Interviewer: The target is a DUF7035 domain-containing protein from Shewanella ulleungensis: MLKLFNYLLLLFCISFDSIADDLTPPVLEGFEITTKNVDVSESSQQVTVLLTITDESSVQPPNVVAKSVLNDSSTGFGVVRLISGDNINGTWEVKLTVPKGATAGEWRVSLFPLTDIAGNSTSFGPGVQFDNSFFVGSNSSDLD

The starting nanobody, numbered sequentially, is: EVQLVESGGGLVQAGGSLRLSCVASGIISSIALAAWYRQPPGNERDWVATIFLESPIYADSVKGRFTVSRDNAKNTLYLQMNSLEPEDTATYYCWDEFDDIWGQGTLVTVSS

Co-folded model of the target and the binder:
Amino acid sequence: MLKLFNYLLLLFCISFDSIADDLTPPVLEGFEITTKNVDVSESSQQVTVLLTITDESSVQPPNVVAKSVLNDSSTGFGVVRLISGDNINGTWEVKLTVPKGATAGEWRVSLFPLTDIAGNSTSFGPGVQFDNSFFVGSNSSDLD
Amino acid sequence: EVQLVESGGGLVQAGGSLRLSCVASGIISSIALAAWYRQPPGNERDWVATIFLESPIYADSVKGRFTVSRDNAKNTLYLQMNSLEPEDTATYYCWDEFDDIWGQGTLVTVSS
Repeated sequence: MLKLFNYLLLLFCISFDSIADDLTPPVLEGFEITTKNVDVSESSQQVTVLLTITDESSVQPPNVVAKSVLNDSSTGFGVVRLISGDNINGTWEVKLTVPKGATAGEWRVSLFPLTDIAGNSTSFGPGVQFDNSFFVGSNSSDLD
Repeated sequence: EVQLVESGGGLVQAGGSLRLSCVASGIISSIALAAWYRQPPGNERDWVATIFLESPIYADSVKGRFTVSRDNAKNTLYLQMNSLEPEDTATYYCWDEFDDIWGQGTLVTVSS
């Protein structure tokens, strides 16, 4: 226990030195929407996105949303947690909530620029890099 | 034809403020997911801020100094820039992320 605490202090000091020298942005190593179809006729539904991210310093939690291609029907910001690894090399789970009765059809996930604690950032286009689509079933008759 | 037009750039002394506007013209979808980027002279385009509906996030270098907002009635995105520093000198671009449409940019020069 005490030995592990001292080792963590050394890693923390090394991380500070790495932060001071970190000139590279975070790298998105993997992107997957694990839930490709949901039906929100009776209730809201969750869509899960997995992100694998590496960085020389420490990536901040990713910000992810999704929106109908037809209108402003959208999720809020996804609930994010680190499910394996760490902020230097880890897999992040993001759960997006599609509201009950949301607009049916194609929706696209958007990943906000990844940031690290050294101030570097990586931006992404409208999701053409990866398969960023999922589909929503709904009993809503109106498309706004 | 859909266009984004930035305005409000200019020359300002360090410590000063500017407000940039990005007006969407033509028939477009809502600018519900939009961003500001900047390109310093001789450098690549850097992310500044993104707004989803009413929820913004900022690059660390501008957090606390810059504020993004929007006016849906005018289909306009704003960037309020306070406490400007010479390193904020850049051409500022707005981007409609869902439509992948960029504006032409507006130059901000911050003198020391």

Designer: All structures and outcomes here are computed predictions, not measurements.

Interviewer: Which way does binding move with p.Glu97Arg and p.Phe98Leu in the binder's CDR3?

Designer: Downward, in the prediction. In the parent sequence, Glu97 hydrogen-bonds to target Ser110 and Phe98 rests against target Lys67. The variant has no reliable pose. Reversing a charge or removing a ring could each be responsible.

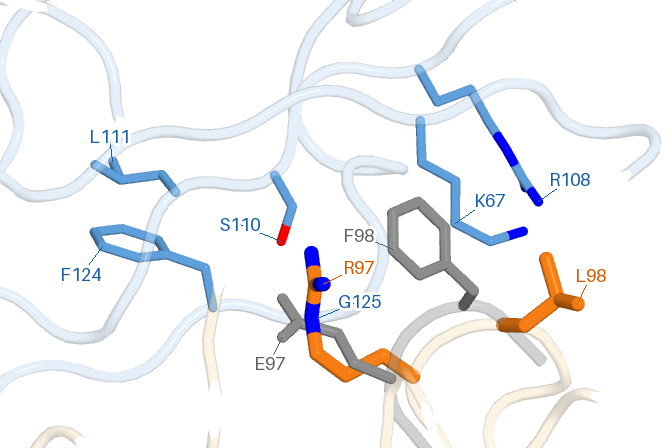
The p.Glu97Arg and p.Phe98Leu variant overlaid on the parent pose, with old side chains gray, new ones orange and target residues, including Lys67 and Ser110, blue. The close-ups each come from a single predicted structure, whose polar contacts are dashed; the text goes by what most predictions agree on, which may be fewer bonds.

Interviewer: Suppose CDR2 carries p.Ile57Ser. What happens?

Designer: Predicted binding weakens. Ile57 lies against target Asn63 and Phe112, while the serine variant cannot be placed confidently. Serine may be too short to cover that surface.

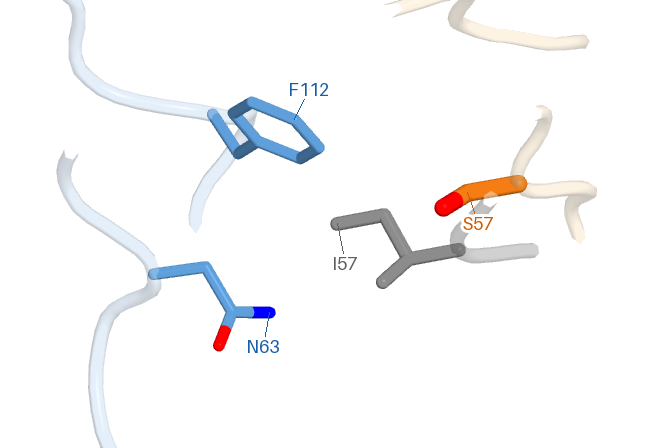
The p.Ile57Ser edit beside target Asn63 and Phe112.

Interviewer: Any benefit from p.Phe52Leu, p.Trp95Tyr and p.Glu97Tyr?

Designer: None, they are a predicted liability, leaving the pose uncertain. Binder Phe52 in CDR2 contacts target Val65, Ser74 and Phe112, and Trp95 in CDR3 covers target Gly125 and Pro126. Both shrink as Ser110's partner changes, so I can't separate the effects.

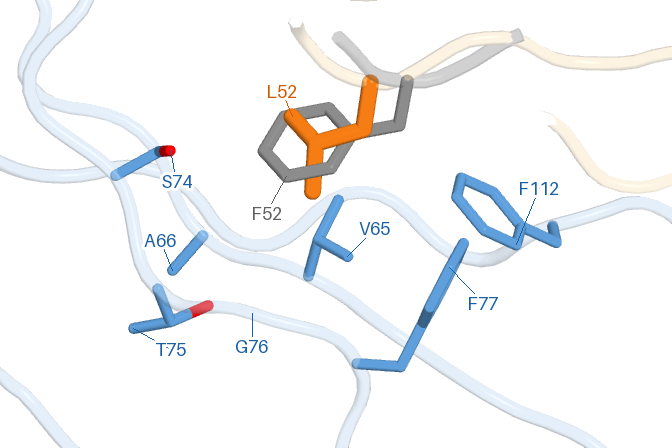
The p.Phe52Leu edit near target Val65, Ser74 and Phe112.

Interviewer: What direction do p.Ile57Phe and p.Glu97Asn take?

Designer: Modelled binding deteriorates, and no convincing complex emerges. A rigid ring may fit poorly by target Asn63 and Phe112, or the shorter asparagine may miss target Ser110.

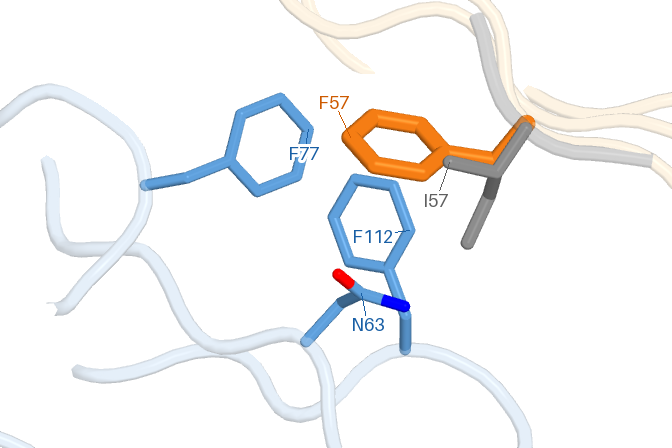
The p.Ile57Phe edit overlaid on the parent pose, near target Asn63, Phe77 and Phe112.

Interviewer: Suppose the only edit is p.Phe98Tyr.

Designer: Binding is expected to weaken. One added hydroxyl on the ring beside target Lys67 is enough to make the pose unreliable. I infer that the site lacks room or a hydrogen-bond partner for it.

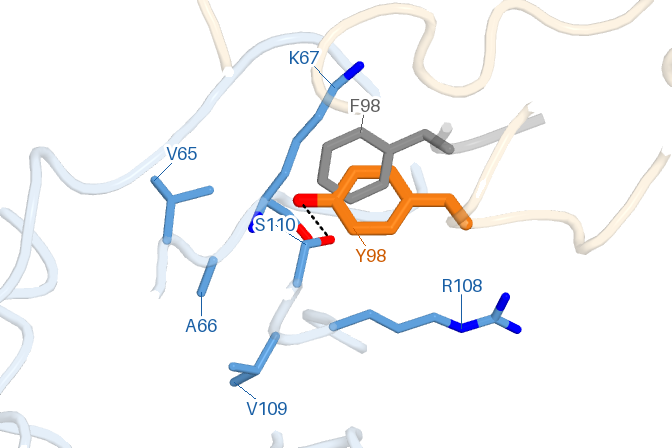
The p.Phe98Tyr edit near target Val65, Lys67 and Arg108.

Interviewer: Does p.Ser30Gly with p.Glu97Tyr help?

Designer: No, the prediction is worse, without a dependable pose. Glycine removes the CDR1 hydroxyl that bonds to target Asp72, and tyrosine puts bulk where Glu97 meets target Ser110. Either could matter.

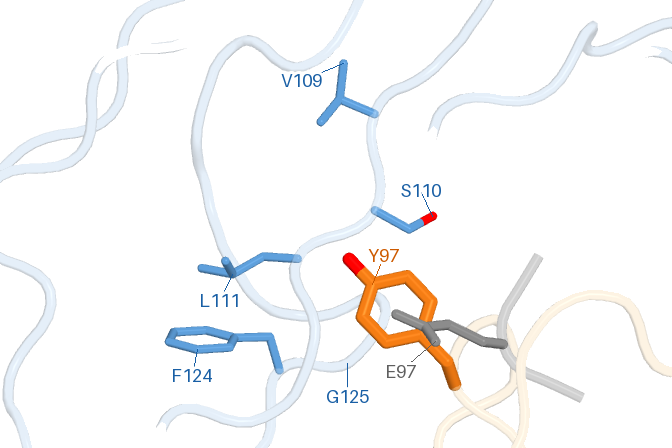
The p.Glu97Tyr edit near target Ser110, Leu111 and Phe124.

Interviewer: Where does binding go with p.Ser55Val and p.Ile57Lys?

Designer: Sharply upward, as computed, and this becomes the parent sequence. Val55 keeps serine's contact with target Phe77 but offers a more hydrophobic surface. Lys57 retains target Phe112 and trades Asn63 for Phe77, perhaps laying its flexible carbon chain along the rings. In CDR3, Trp95 gains target Phe124 and Phe98 gains Val69 and Arg108, while Asp100 leaves Pro126. Neither edit can take sole credit.

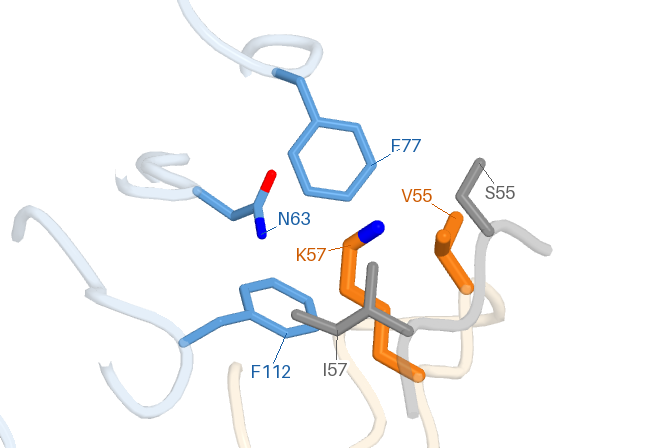
The p.Ser55Val and p.Ile57Lys edits beside target Asn63, Phe77 and Phe112.

Interviewer: Suppose p.Asp100Glu is introduced in CDR3.

Designer: Predicted binding falls, so Asp100 stays. Aspartate only grazes target Val128, and glutamate merely brushes Arg108 and Pro126. Binder Ser30 gains a hydrogen bond to target Asp72, but binder Phe52, Leu53 and Trp95 lose target Lys67, Asp72 and Phe124, respectively. The extra reach seems to find no firm partner in this setting.

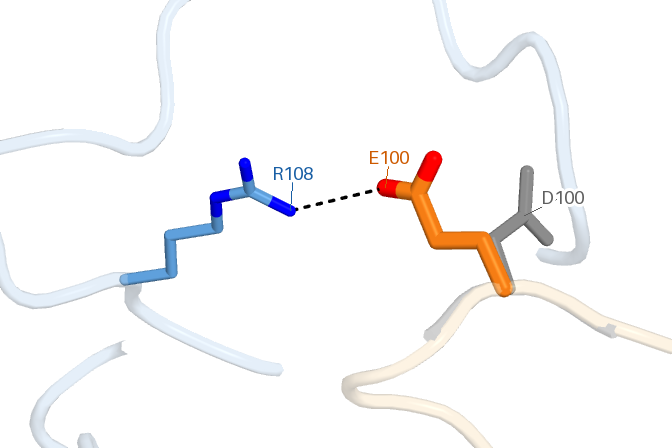
The p.Asp100Glu edit near target Arg108, with the parent overlaid on the new pose.

Interviewer: Any gain from p.Ala32Leu and p.Glu97Gly?

Designer: Yes, a predicted benefit, and both carry forward. In CDR1, Leu32 keeps alanine's contact with target Lys67 and also reaches Asp72. Glu97 had bonded to target Ser110 and the Leu111 backbone. Gly97 holds Ser110 through its own backbone, so that site apparently needs no side chain. Binder Ser29 and Ser30 gain hydrogen bonds to target Lys67 and Asp72, respectively, though Phe52 and Leu53 give up some packing.

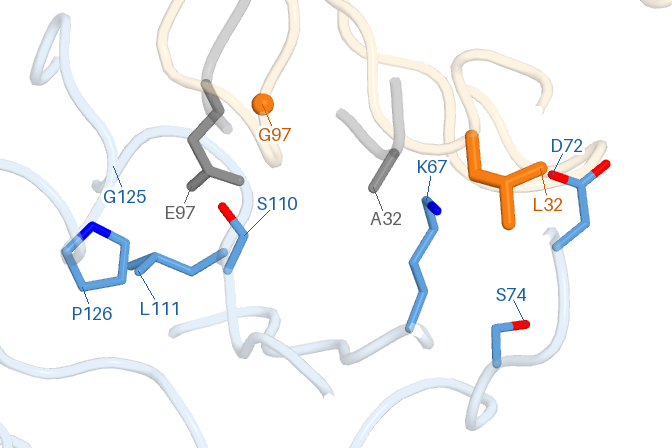
The p.Ala32Leu and p.Glu97Gly edits near target Lys67, Asp72 and Ser110.

Interviewer: Which direction for p.Ile28Asn, p.Ile31Leu and p.Asp100Glu together?

Designer: Modelled binding improves, giving a new parent sequence. In CDR1, Asn28 meets target Leu70 where isoleucine had no lasting contact, and position 31 stays unengaged. Asp100 had bonded to the target's Gly125 backbone and touched Val128. Glu100 lies against Gly125 and Gly127 and bonds to the backbone of Gly127 and Val128, although CDR1 loses some hydrogen bonds. Backbone amides at the start of this short helix would suit a carboxylate. Given glutamate's earlier showing, any value it has probably depends on the surrounding edits.

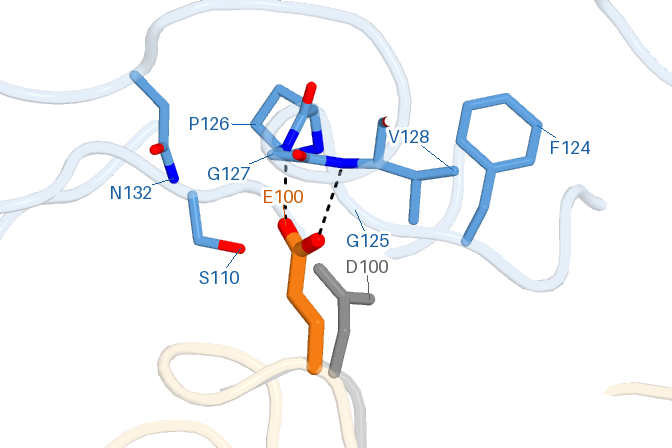
The p.Asp100Glu edit beside target Gly125, Gly127 and Val128.

Interviewer: Suppose we introduce p.Asn28Leu and p.Phe98Met.

Designer: Expected binding weakens greatly, and the pose becomes doubtful. Asn28 touches target Leu70, while Phe98 now spans target Val65, Ala66, Lys67, Arg108 and Ser110. Flexible methionine may not replace a flat ring across those strands, though Leu28 could contribute.

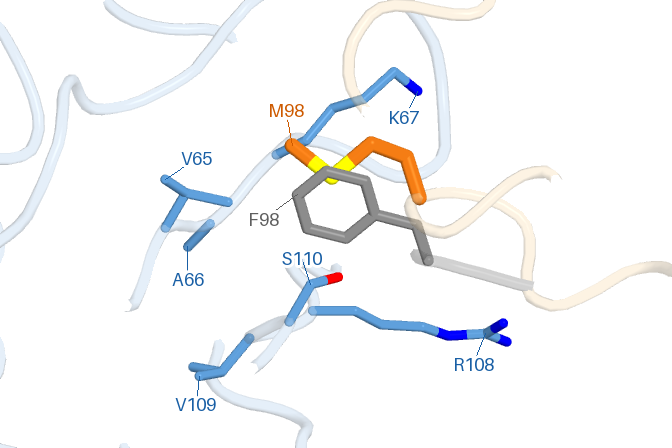
The p.Phe98Met edit near target Val65, Lys67, Arg108 and Ser110.

Interviewer: Is there a benefit to p.Leu33Ile, p.Thr50His and p.Asp99Ala?

Designer: No, there is a large predicted loss and no trustworthy pose. Binder Leu33 contacts target Ser110 and Phe112, Thr50 sits against target Phe112 and Pro113, and Asp99 just skims target Arg108. Histidine might crowd the Phe112 patch, but the edit isn't isolated.

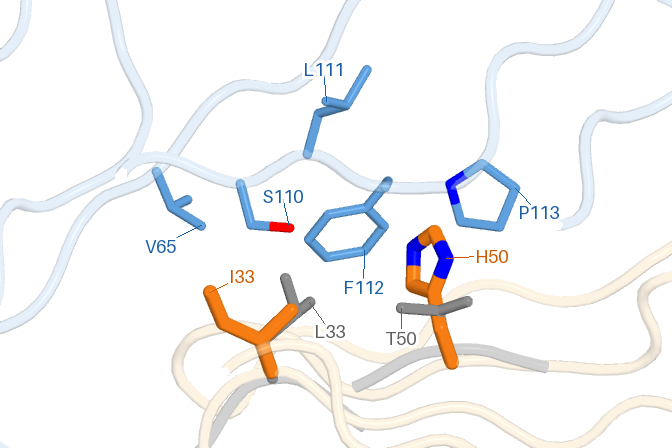
The p.Leu33Ile and p.Thr50His edits overlaid on the parent pose, near target Ser110, Phe112 and Pro113.

Interviewer: How does binding shift with p.Gly97Thr and p.Glu100Asp?

Designer: Downward, by prediction. Neither new residue keeps a stable contact, so the bonds to target Ser110, Gly127 and Val128 disappear. Binder Leu33, Tyr37 and Thr50 also lose interactions, though Asp60 gains target Gly119. Threonine may disfavor glycine's backbone shape, and aspartate may fall short in this setting.

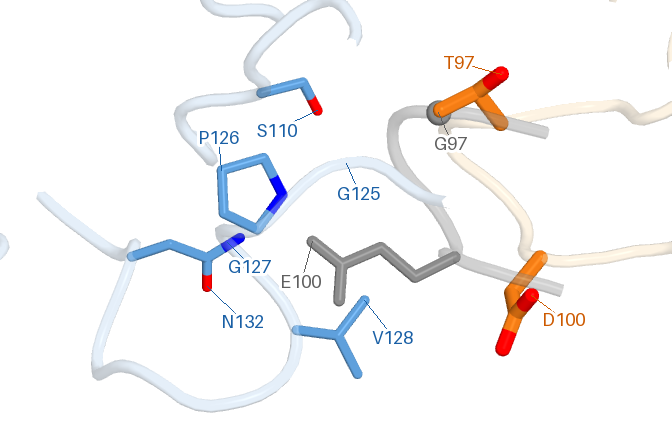
The p.Gly97Thr and p.Glu100Asp edits near target Ser110, Gly127 and Val128.

Interviewer: Suppose CDR3 takes p.Gly97Leu, p.Phe98Gln and p.Glu100Leu.

Designer: Computed binding weakens drastically, with no settled placement. The variant adds bulk at target Ser110, removes the ring by Lys67 and Arg108, and drops the carboxylate facing Gly127 and Val128. Any of these could explain it.

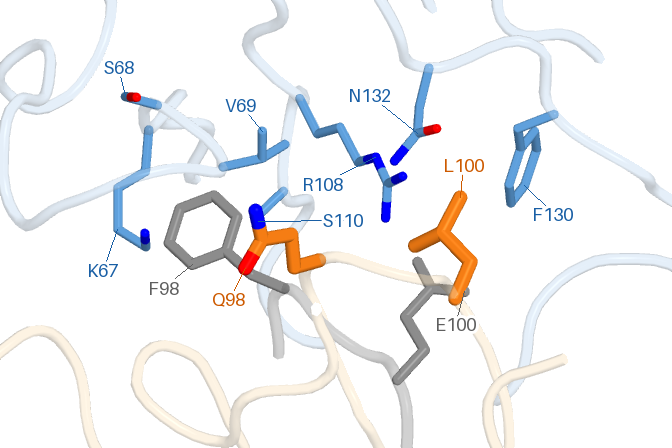
The p.Phe98Gln and p.Glu100Leu edits near target Lys67, Arg108 and Ser110.

Interviewer: Anything gained from p.Leu32Ser, p.Leu33Ile and p.Leu53Ile?

Designer: No, the model rates it worse. Ser32 keeps target Lys67 and swaps packing on Asp72 for a hydrogen bond. Ile33 adds target Val65 and Lys67 to Ser110 and Phe112. Ile53, in CDR2, meets target Asp72, whereas leucine grazed Ser74 through Gly76. Binder Arg70 even forms a salt bridge with Asp72. However, binder Trp47, Thr50 and Lys57 lose target Ser121, Pro113 and Phe112, respectively, which may outweigh the gains.

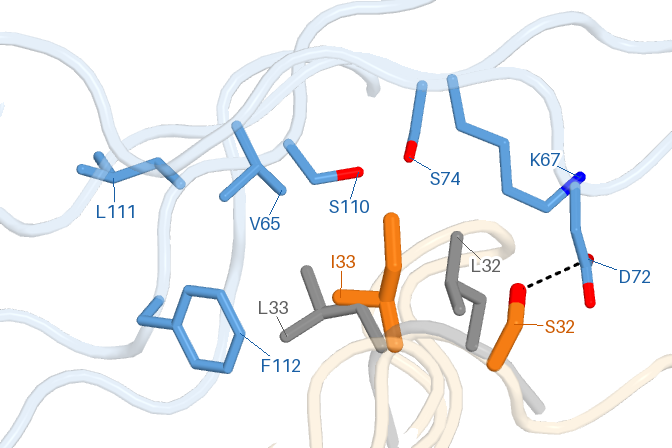
The p.Leu32Ser and p.Leu33Ile edits near target Lys67, Asp72 and Phe112.

Interviewer: Which way does p.Leu53Gly move binding?

Designer: Upward, in the model, and it joins the parent sequence. Leucine hardly reaches target Ser74, Thr75 and Gly76, and glycine makes no persistent contact. The contacts don't explain the gain, though glycine might relax the CDR2 turn.

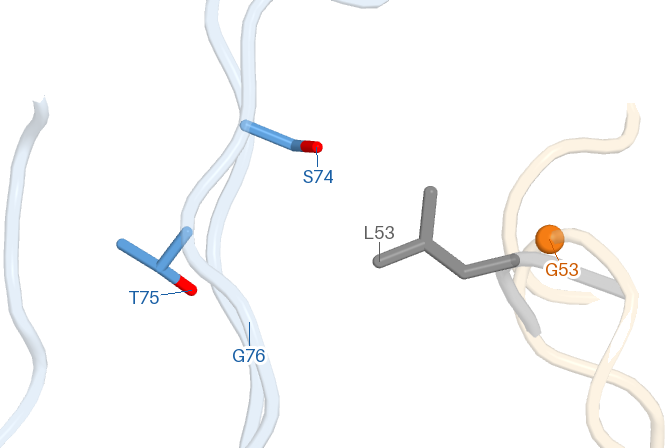
The p.Leu53Gly edit near target Ser74, Thr75 and Gly76.

Interviewer: Suppose p.Leu32Lys and p.Phe98Tyr are introduced.

Designer: Predicted binding drops steeply, and no pose is credible. Leu32 lies against target Lys67 and Asp72, so lysine would face a like charge as well as an opposite one. Tyr98 alters the ring spanning the target's strands, an edit already unfavorable alone in the starting sequence.

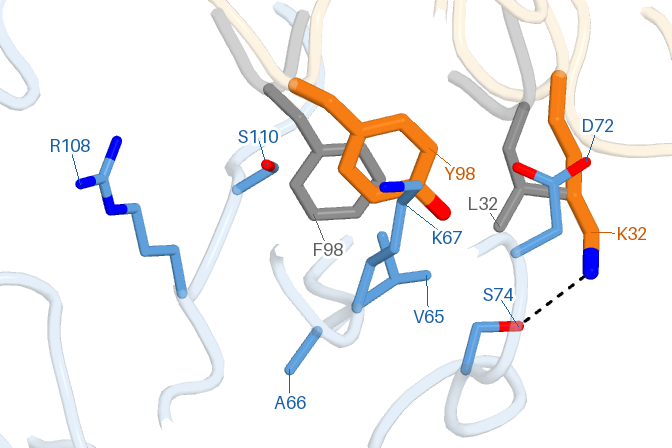
The p.Leu32Lys and p.Phe98Tyr edits near target Lys67, Asp72 and Arg108.

Interviewer: Which design is best overall?

Designer: The one carrying p.Ile28Asn, p.Ile31Leu, p.Ala32Leu, p.Leu53Gly, p.Ser55Val, p.Ile57Lys, p.Glu97Gly and p.Asp100Glu. It has a confidently modelled interface and far better predicted binding than the start: EVQLVESGGGLVQAGGSLRLSCVASGINSSLLLAAWYRQPPGNERDWVATIFGEVPKYADSVKGRFTVSRDNAKNTLYLQMNSLEPEDTATYYCWDGFDEIWGQGTLVTVSS

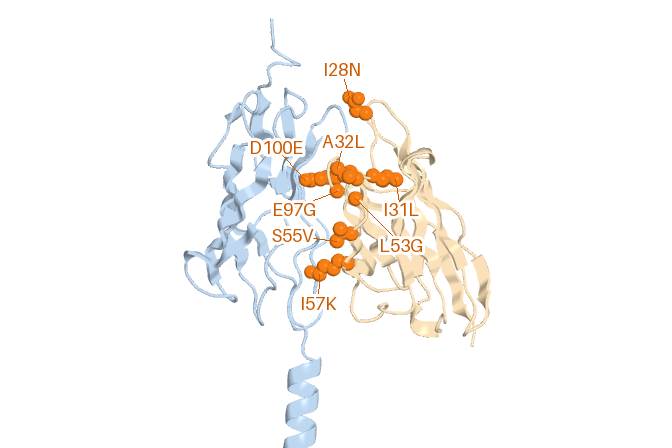
The final complex, with the target pale blue, the binder pale orange and changed side chains as orange spheres.

Interviewer: What does this target want from a binder?

Designer: The predictions favor nonpolar coverage of target Phe77 and Phe112, supplied by binder Leu33, Thr50, Phe52, Val55 and the long chain of Lys57. They favor phenylalanine at binder position 98, across the strands bearing target Lys67 and Arg108, and tryptophan at 95, against target Phe124 and Gly125. Framework Tyr37, Trp47 and Trp102 extend the interface over target Pro113, Thr115 and Ser121 through Ser123.

They also favor a binder hydroxyl at 30 for target Asp72, with Leu32 packing alongside and Asn28 by target Leu70. Binder glycine suits 53 and 97, the latter bonding to target Ser110 through its backbone. In that setting, glutamate at 100 reaches the target's Gly127 and Val128 backbone.

They argue against serine at 57 and tyrosine at 98. Less certainly, because those edits come in groups, they discourage other replacements of Phe98, bulk at 50 or 97, and gaining contacts near target Asp72 at the expense of the Phe112 patch.